Substitutions in a nanobody against a Caldisphaera DUF296 protein

The target was a DUF296 domain-containing protein from Caldisphaera sp.

Target sequence: MKHRIDKNFIIAKLDKDEDLMFQLENLAVLYNINAGIILTGIGMLKNFEVGYFNGSNYDSININERYELVSMHGSITKNEPRLHIHVGLASPKKELIGGHLIRATVDPLVELTILKIDGSFSRVYNPETNLKEFDPVI

Starting nanobody, numbered sequentially rather than by an antibody scheme: QVQLVESGGGLVQAGGSLRLSCVVSGSIFNDYDTGWYRQAPGKQRELVAAITIYGSTSYVDSVKGRFTISKDNAKKTVYLQMNSLKPEDTADYFCNLTRGYSLPPLVWGQGTQVTVSS

A model of the two together, with the target as the first chain:
């Protein structure tokens, strides 16, 4: 992975066979990101899992083929789960799927831009939704 | 009700080795990626190594080539083999689930202290 910061923008290029979610957490530590927005992510992914929240758990699919990463957006918080990311992925036939990103491997590359925001974002458990919900205030 | 019990820490000289173990209680161990985290005094807890449900491994640059993560699905145990230890590896070490499932709120284990003297 190659990366730098310019003002509050972290710009990264992830290389083949890198774990996408692992490297995002690594960037969050390296740049001390306690509040962040994933502005863009483009490239290709393989060995990925995307989910749909069913009220209790994620119903997910695993795809081992290489898909085009056509959209990637999310938030970075101080506490766990630190990353909340949704993706859109296009098959070799250009059919789009997507959802909550659980895991992915980079192949051949991913280009990322993250906005670092001063202060902190949190995840706070809500028993009504059974989720650790985004809180931009705490 | 997932519980995590770390062990294998201690005092070691620089260049030495330690093997950490993490026993994960509950039936979900095989369904989740796992990792080792460390926290030095006054610093953020950082993920240093991870292993997927498929056995693929990832490492931060500072430990790559020195640390090896592995798991035993039958024992519900994650290991961290730490070789060529440096004083900067001194931290509390924790294991946890690392990926993507919406879990009930996880509690961290007590961790295991690693101290590397020069």
């Amino acid at each position: 992975m190659k990366h730098r910061i310019d003002k509050n923008f972290i710009i990264a290029k992830l290389d083949k066979d890198e774990d996408l979610m692992f490297q995002l957490e690594n960037l969050a530590v390296l740049y001390n990101i306690n509040a962040g927005i994933i502005l863009t992510g483009i490239g290709m992914l393989k060995n990925f899992e995307v989910g749909y929240f069913n009220g209790s758990n994620y119903d997910s699919i695993n795809i081992n083929e290489r898909y085009e990463l056509v959209s990637m957006h999310g938030s970075i918080t101080k506490n766990e789960p630190r990353l909340h990311i949704h993706v859109g992925l296009a098959s070799p036939k250009k059919e789009l799927i997507g959802g909550h990103l659980i895991r992915a491997t980079v192949d051949p590359l991913v280009e990322l831009t993250i906005l670092k925001i001063d202060g902190s974002f949190s995840r706070v458990y809500n028993p009504e939704t059974n989720l650790k919900e985004f809180d931009p205030v705490i | 009700q997932v519980q995590l019990v770390e062990s294998g820490g201690g005092l070691v000289q620089a260049g030495g080795s330690l093997r950490l173990s993490c026993v994960v209680s509950g039936s979900i161990f095989n369904d989740y990626d796992t990792g080792w985290y460390r926290q030095a005094p006054g610093k953020q807890r950082e993920l240093v190594a991870a292993i997927t449900i498929y056995g693929s491994t990832s490492y931060v640059d500072s430990v790559k080539g020195r640390f090896t993560i592995s798991k035993d699905n039958a024992k519900k145990t994650v290991y961290l083999q730490m070789n060529s230890l440096k004083p900067e590896d001194t931290a509390d070490y924790f294991c946890n689930l690392t990926r993507g499932y919406s879990l009930p709120p996880l509690v961290w284990g007590q961790g295991t202290q690693v101290t590397v003297s020069s």

All structures and outcomes here came from computational prediction, and none was measured in an experiment.

Round 1 made Asp31→Ser + Ser56→Lys + Thr98→Leu in the nanobody, which was predicted to boost binding. In CDR2, Ser56 had made no lasting contact, whereas the longer lysine hydrogen-bonded to the backbone of target Asp17 and lay against target Thr105. Positions 31 and 98 had no consistent partner before or after, so lysine was the likeliest contributor, though it was not tested alone. This variant became the working design.

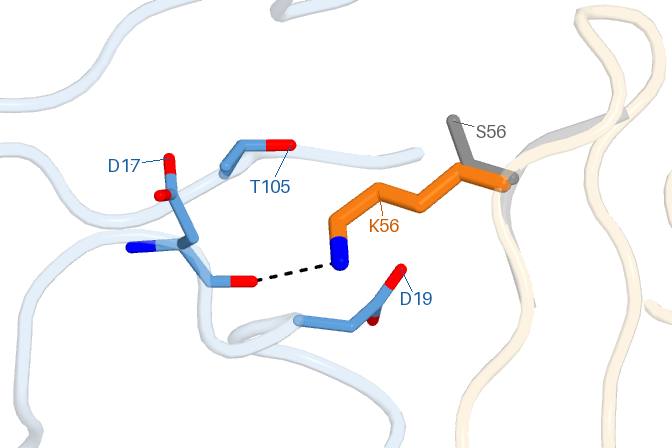
Ser56→Lys with target Asp17, Asp19 and Thr105, showing the old side chain in gray, the new one in orange and target residues in blue. These views use one predicted model apiece and draw its polar contacts as dashes; the text counts only contacts that most of the models share.

Round 2 tried Ile53→Gln + Ser58→Arg + Tyr101→Trp and was predicted to diminish binding sharply. Ile53 had rested against target Arg103, Ser58 against target Phe22, and Tyr101 in CDR3 against target Tyr58, Pro81 and His100. The variant could not be placed reliably, so crowding by the larger side chains was only a guess. It was discarded.

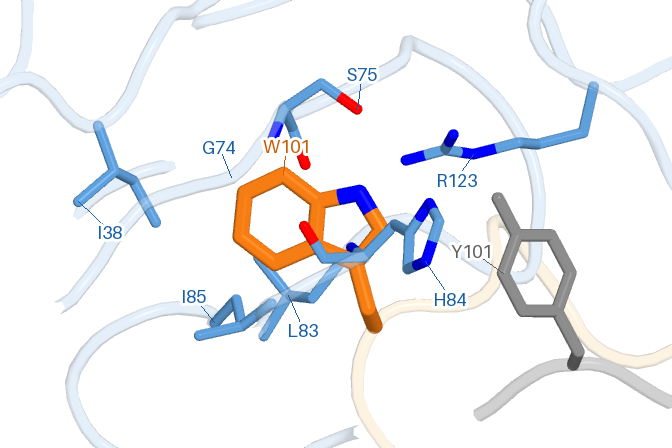
Tyr101→Trp laid onto the earlier pose, with target Leu83, His84 and Arg123.

In round 3, Tyr54→Trp + Tyr101→Val was predicted to diminish binding greatly. In CDR2, position 54 traded a hydrogen bond to target Asn62 for packing against target Asn47 and Thr105. The short Val101 still met target Pro81 and made a backbone hydrogen bond to target His100, but covered less surface than tyrosine. The nanobody shifted, and its Asp33 lost a salt bridge to target Arg103. Neither substitution was kept.

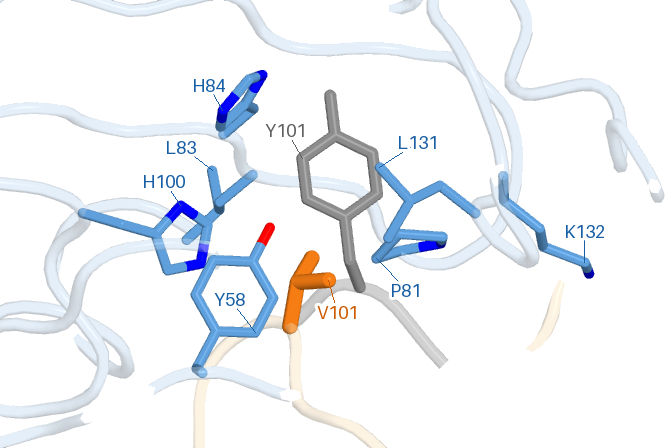
Tyr101→Val with target Tyr58, Pro81 and His100.

Round 4 combined Asp33→Lys + Leu103→Asn + Pro105→Thr, and predicted binding diminished steeply. No dependable pose emerged. Lysine in CDR1 would put a positive charge where aspartate had paired with target Arg103. In CDR3, Leu103 had nestled against target Phe53, Asn130 and Leu131, and Pro105 against target Tyr125, largely hydrophobic partners that might suit polar replacements poorly. The working design stood.

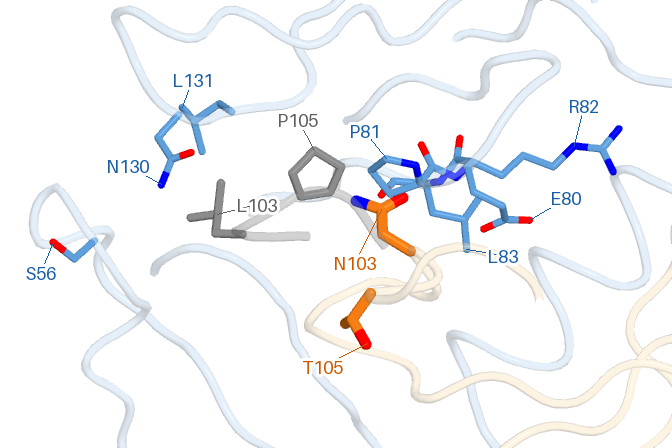
Leu103→Asn + Pro105→Thr laid onto the earlier pose, with target Pro81, Asn130 and Leu131.

Lys56→Leu + Tyr101→Lys, in round 5, was predicted to diminish binding severely and was dropped. A leucine side chain could not reproduce lysine's hydrogen bond to the backbone of target Asp17, while Lys101 replaced the ring beside target Tyr58, Pro81 and His100 with a flexible, charged chain. The modelled complex was too uncertain to show which mattered.

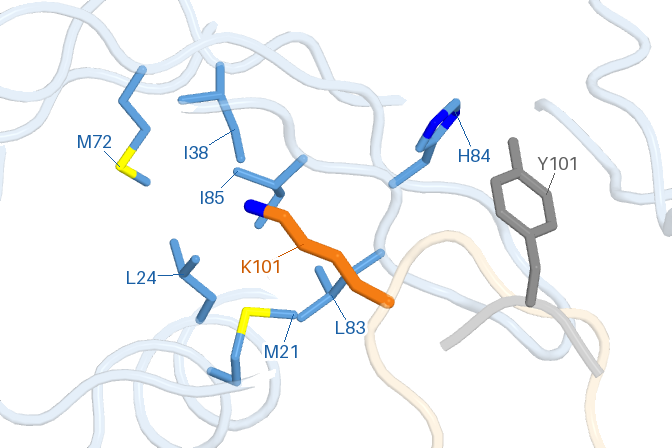
Tyr101→Lys laid onto the earlier pose, with target Met21, Leu83 and His84.

Round 6 changed CDR1 with Ile28→Val + Tyr32→Asn + Thr34→Val, a set predicted to boost binding. None of the old residues had held a consistent contact, and of the new ones only Asn32 grazed the target, at Arg103. Nearby, binder Asp33 added packing against that arginine, though it also approached the like-charged target Asp19. The contacts offered no clear explanation, and the benefit may have come through loop shape. All three substitutions entered the working design.

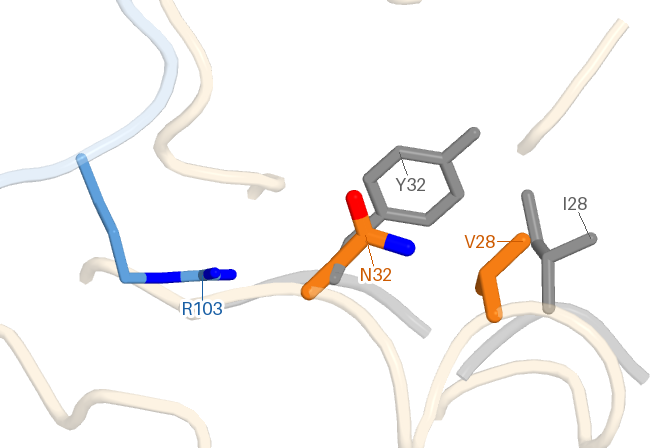
Tyr32→Asn + Ile28→Val with target Arg103.

With Ser31→Asn + Tyr59→Phe + Tyr101→Phe in round 7, predicted binding diminished greatly. In the updated working design, Tyr101 lay against target His84, His100, Arg123, Leu131 and Lys132. Its backbone hydrogen-bonded to target Leu83 and His100, and its hydroxyl to the backbone of target Lys132. Phenylalanine packed against target Tyr58, Pro81, His84 and His100 without those bonds. Position 31 also lost a faint contact with target Arg103, while position 59 still skimmed target Phe22. Blame could not be assigned to any one substitution, and none was kept.

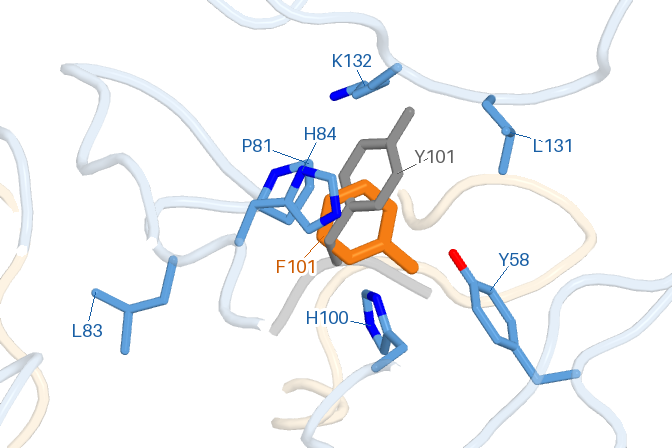
Tyr101→Phe with target Leu83, His84, His100 and Lys132.

Round 8 introduced Asp33→Leu + Ser102→Leu + Leu106→Thr and was predicted to diminish binding sharply. The variant had no trustworthy pose and was set aside. In CDR3, Ser102 had only brushed target Tyr58 and Leu106 had no regular partner, so removing the acid that paired with target Arg103 was the most visible suspect.

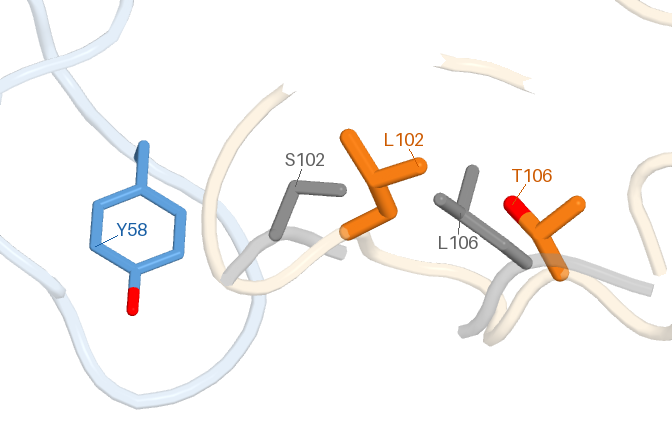
Ser102→Leu + Leu106→Thr with target Tyr58.

In round 9, Tyr101→Arg + Leu103→Phe was predicted to diminish binding heavily. Arginine lay along target Tyr58 and His100 without tyrosine's hydrogen bonds. Position 103 left the hydrophobic target Phe53 and Leu131 for the polar target Ser56, Asn57 and Asn130, plausibly poorer company for a phenyl ring. Salt bridges from binder Arg45 to target Glu80 and from binder Arg99 to target Glu49 also disappeared. The pair was rejected.

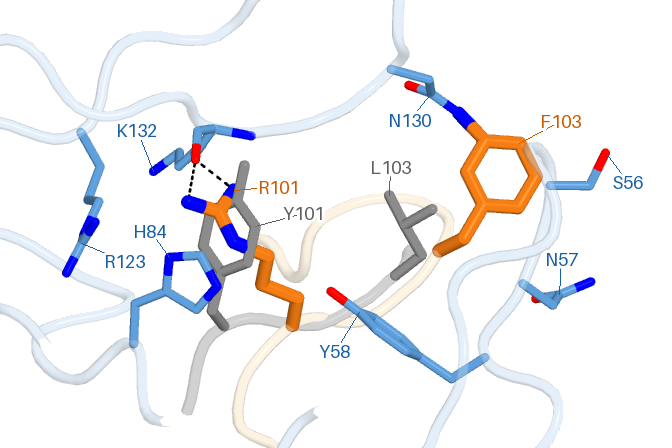
Tyr101→Arg + Leu103→Phe with target Ser56, Asn57, Tyr58 and Asn130.

Round 10 tested Asn32→Asp + Lys56→Leu + Tyr101→Leu, which left predicted binding essentially unchanged. Asp32 had no stable contact. Leu56 gave up the hydrogen bond to target Asp17 but packed across target Asp17, Asp19 and Thr105. Leu101 met the same target residues as phenylalanine had in round 7 and lacked the same hydrogen bonds, so its contacts did not explain the different outcomes. The accompanying substitutions may have made the difference. Tyrosine was evidently replaceable in this combination, but the working design stayed as it was.

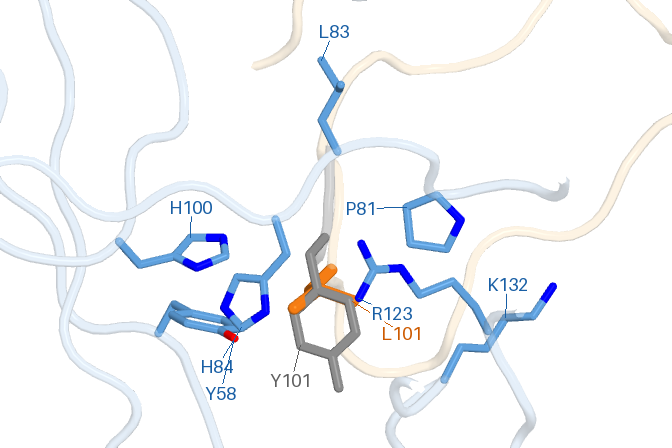
Tyr101→Leu with target Tyr58, Pro81, His84 and His100.

Tyr101→Glu + Pro105→Asp followed in round 11 and was predicted to diminish binding greatly. Glu101 packed only against target Tyr58, Asp105 lost proline's contact with target Tyr125, and binder Leu103 came off target Phe53. New backbone hydrogen bonds from binder Gly100 did not compensate. Carboxylates are costly to pull out of water, which may have made them poor replacements for packed rings. Neither was retained.

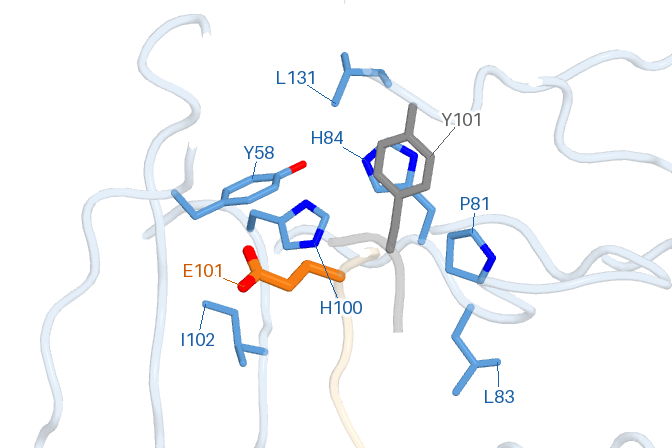
Tyr101→Glu with target Tyr58, Pro81 and His100.

Round 12 brought Ser58→Thr + Leu98→Phe + Tyr101→Arg, and predicted binding diminished by a wide margin. No reliable arrangement was found, and the set was dropped. Besides losing tyrosine's packing, the variant added bulk where Ser58 had met target Phe22 and where Leu98, in CDR3, had lightly touched target Glu25 and Ile102. Any of these could have contributed.

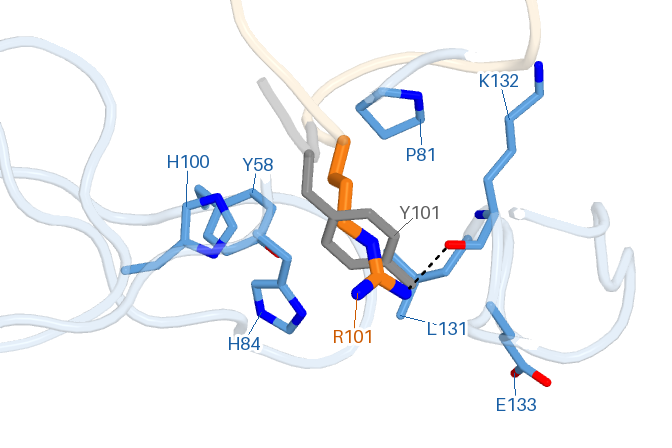
Tyr101→Arg with target Tyr58, His84, His100 and Lys132.

In round 13, Ile53→Asp + Gly100→Ile was predicted to diminish binding severely. Aspartate might seem a natural partner for target Arg103, against which Ile53 had rested, but there was no credible pose in which to check. Gly100 had sat just within reach of target Met21, Pro81 and Leu83, where a branched side chain could have crowded the site or distorted CDR3. The working design was unchanged.

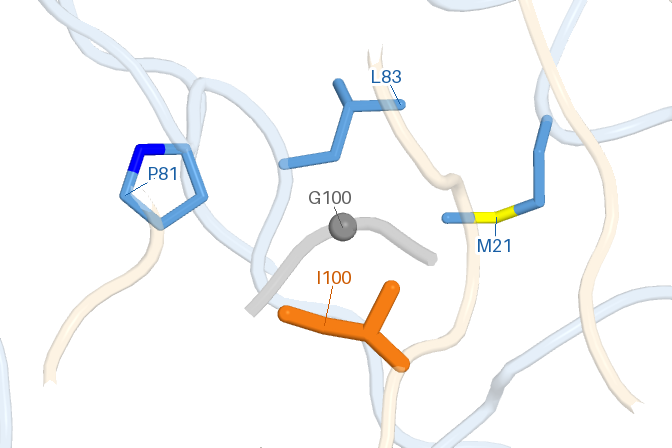
Gly100→Ile laid onto the earlier pose, with target Met21, Pro81 and Leu83.

Round 14, with Ser58→Val + Leu98→Thr + Tyr101→Trp, was predicted to diminish binding sharply and was not carried forward. Valine removed a hydroxyl beside target Phe22, threonine undid a round 1 substitution, and tryptophan may have been too large for tyrosine's place by target His84 and His100. As in round 2, positions 58 and 101 changed together, and the uncertain placement left the cause open.

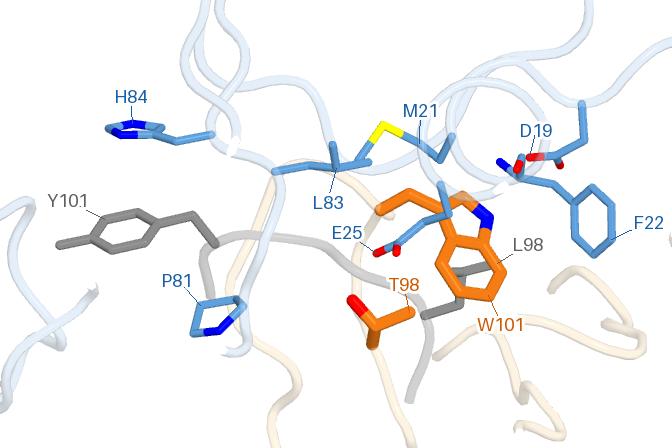
Tyr101→Trp + Leu98→Thr laid onto the earlier pose, with target Phe22, Glu25, Pro81 and His84.

For round 15, Ser58→Gly + Tyr59→Thr in CDR2 was predicted to diminish binding greatly. Glycine reduced serine's packing against target Phe22 to a glancing touch, while position 59 remained marginal there. Binder Tyr54 and Gln44 lost hydrogen bonds to target Asn64 and Lys78, respectively, although some new packing appeared elsewhere. Thinner coverage of target Phe22 or a looser binder strand could have been responsible. Both substitutions were discarded.

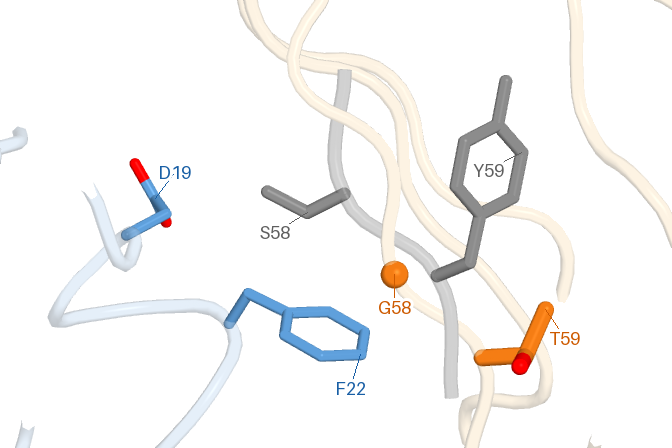
Ser58→Gly + Tyr59→Thr with target Asp19 and Phe22.

Round 16 paired Leu98→Ile + Gly100→Ala, and predicted binding diminished steeply. The variant had no convincing pose and was rejected. Both original residues had made only faint contacts, Leu98 with target Glu25 and Ile102, and Gly100 with target Met21, Pro81 and Leu83. So large an effect from moving a branch and adding a methyl suggested tight limits on space or backbone shape in this part of CDR3.

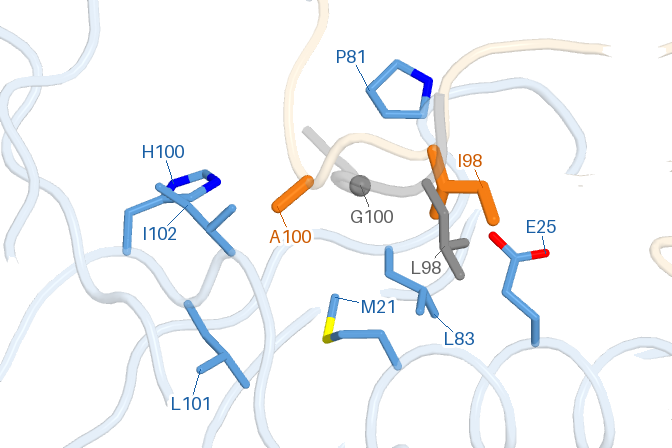
Gly100→Ala + Leu98→Ile with target Met21, Glu25, Pro81, Leu83 and Ile102.

In round 17, Asn30→Ser + Asp33→Glu was predicted to boost binding. Position 30 had no lasting contact in either form. Asp33 had paired with target Arg103 while sitting near the negative charge of target Asp19. The longer glutamate gave up that salt bridge, packed against target Asp19 and hydrogen-bonded to target Asn47, its extra reach perhaps easing the repulsion. Binder Thr52 also gained a hydrogen bond to the backbone of target Asp17. Neither substitution was isolated, and both joined the working design.

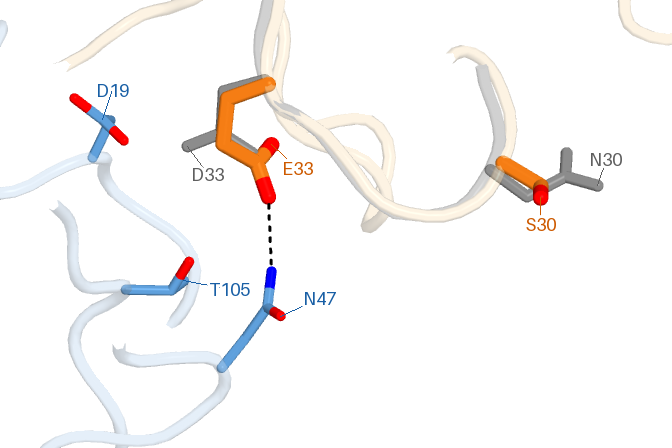
Asp33→Glu + Asn30→Ser, the old binder laid onto the new pose, with target Asp19, Asn47 and Thr105.

Round 18 tried Ile53→Asn + Tyr101→Arg + Pro104→Thr, which was predicted to diminish binding heavily. Ile53 now only grazed target Asn47, and Pro104 rested against target Asn57, while Tyr101 still packed broadly and hydrogen-bonded to target Leu83, His100 and Lys132. Losing the tyrosine or proline's rigidity was a plausible cause, but no dependable pose was available to confirm it. The set was dropped.

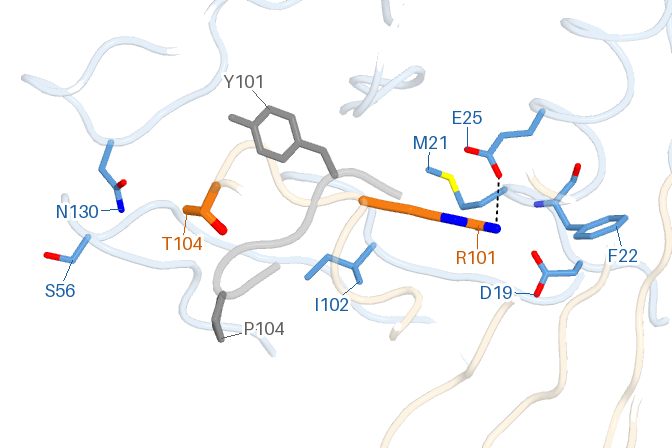
Tyr101→Arg + Pro104→Thr with target Phe22, Ser56, Ile102 and Asn130.

The best design overall was the one from round 17. It carried Ile28→Val + Asn30→Ser + Asp31→Ser + Tyr32→Asn + Asp33→Glu + Thr34→Val + Ser56→Lys + Thr98→Leu, which together were predicted to boost binding greatly over the start, with a confidently modelled interface.

Final sequence: QVQLVESGGGLVQAGGSLRLSCVVSGSVFSSNEVGWYRQAPGKQRELVAAITIYGKTSYVDSVKGRFTISKDNAKKTVYLQMNSLKPEDTADYFCNLLRGYSLPPLVWGQGTQVTVSS

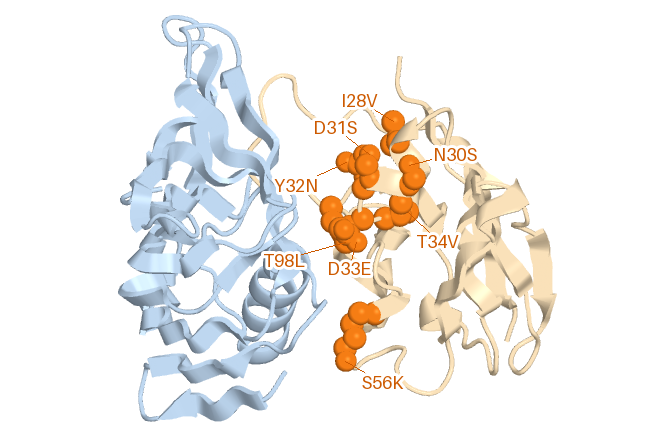
The whole final complex, with the target pale blue, the binder pale orange and side chains that differ from the start as orange spheres.

Against this target, the predictions favored keeping the middle of CDR3 intact. In the final model, binder Arg99 paired with target Glu49, Gly100 bonded backbone to backbone with target Ile102, and the hydrophobic Leu103 covered target Phe53, Asn57 and Tyr58. Binder position 101 appeared to need an uncharged side chain that fitted against target Tyr58, Pro81, His84 and His100. Tyrosine did so while adding hydrogen bonds, and leucine was tolerated in one combination, though the phenylalanine variant fared badly.

Around target Asp17, Glu18, Asp19 and Asn47, the predictions favored designs with the longer, polar Glu33 and Lys56, supported by hydrogen bonding from binder Thr52 and the ring of Tyr54. Target Phe22 was covered by small or aliphatic binder residues, namely Leu47, Ala50, Ser58 and Leu98, and the binder's framework Arg45 supplied a positive charge for target Glu80.

The predictions disfavored binder variants with a side chain added at Gly100, a charged residue, valine or tryptophan at 101, lysine or leucine at 33, or any of the replacements tried for Ile53, Ser58, Leu103 and the CDR3 prolines. Every round changed several residues, so these cautions applied to combinations rather than to isolated substitutions.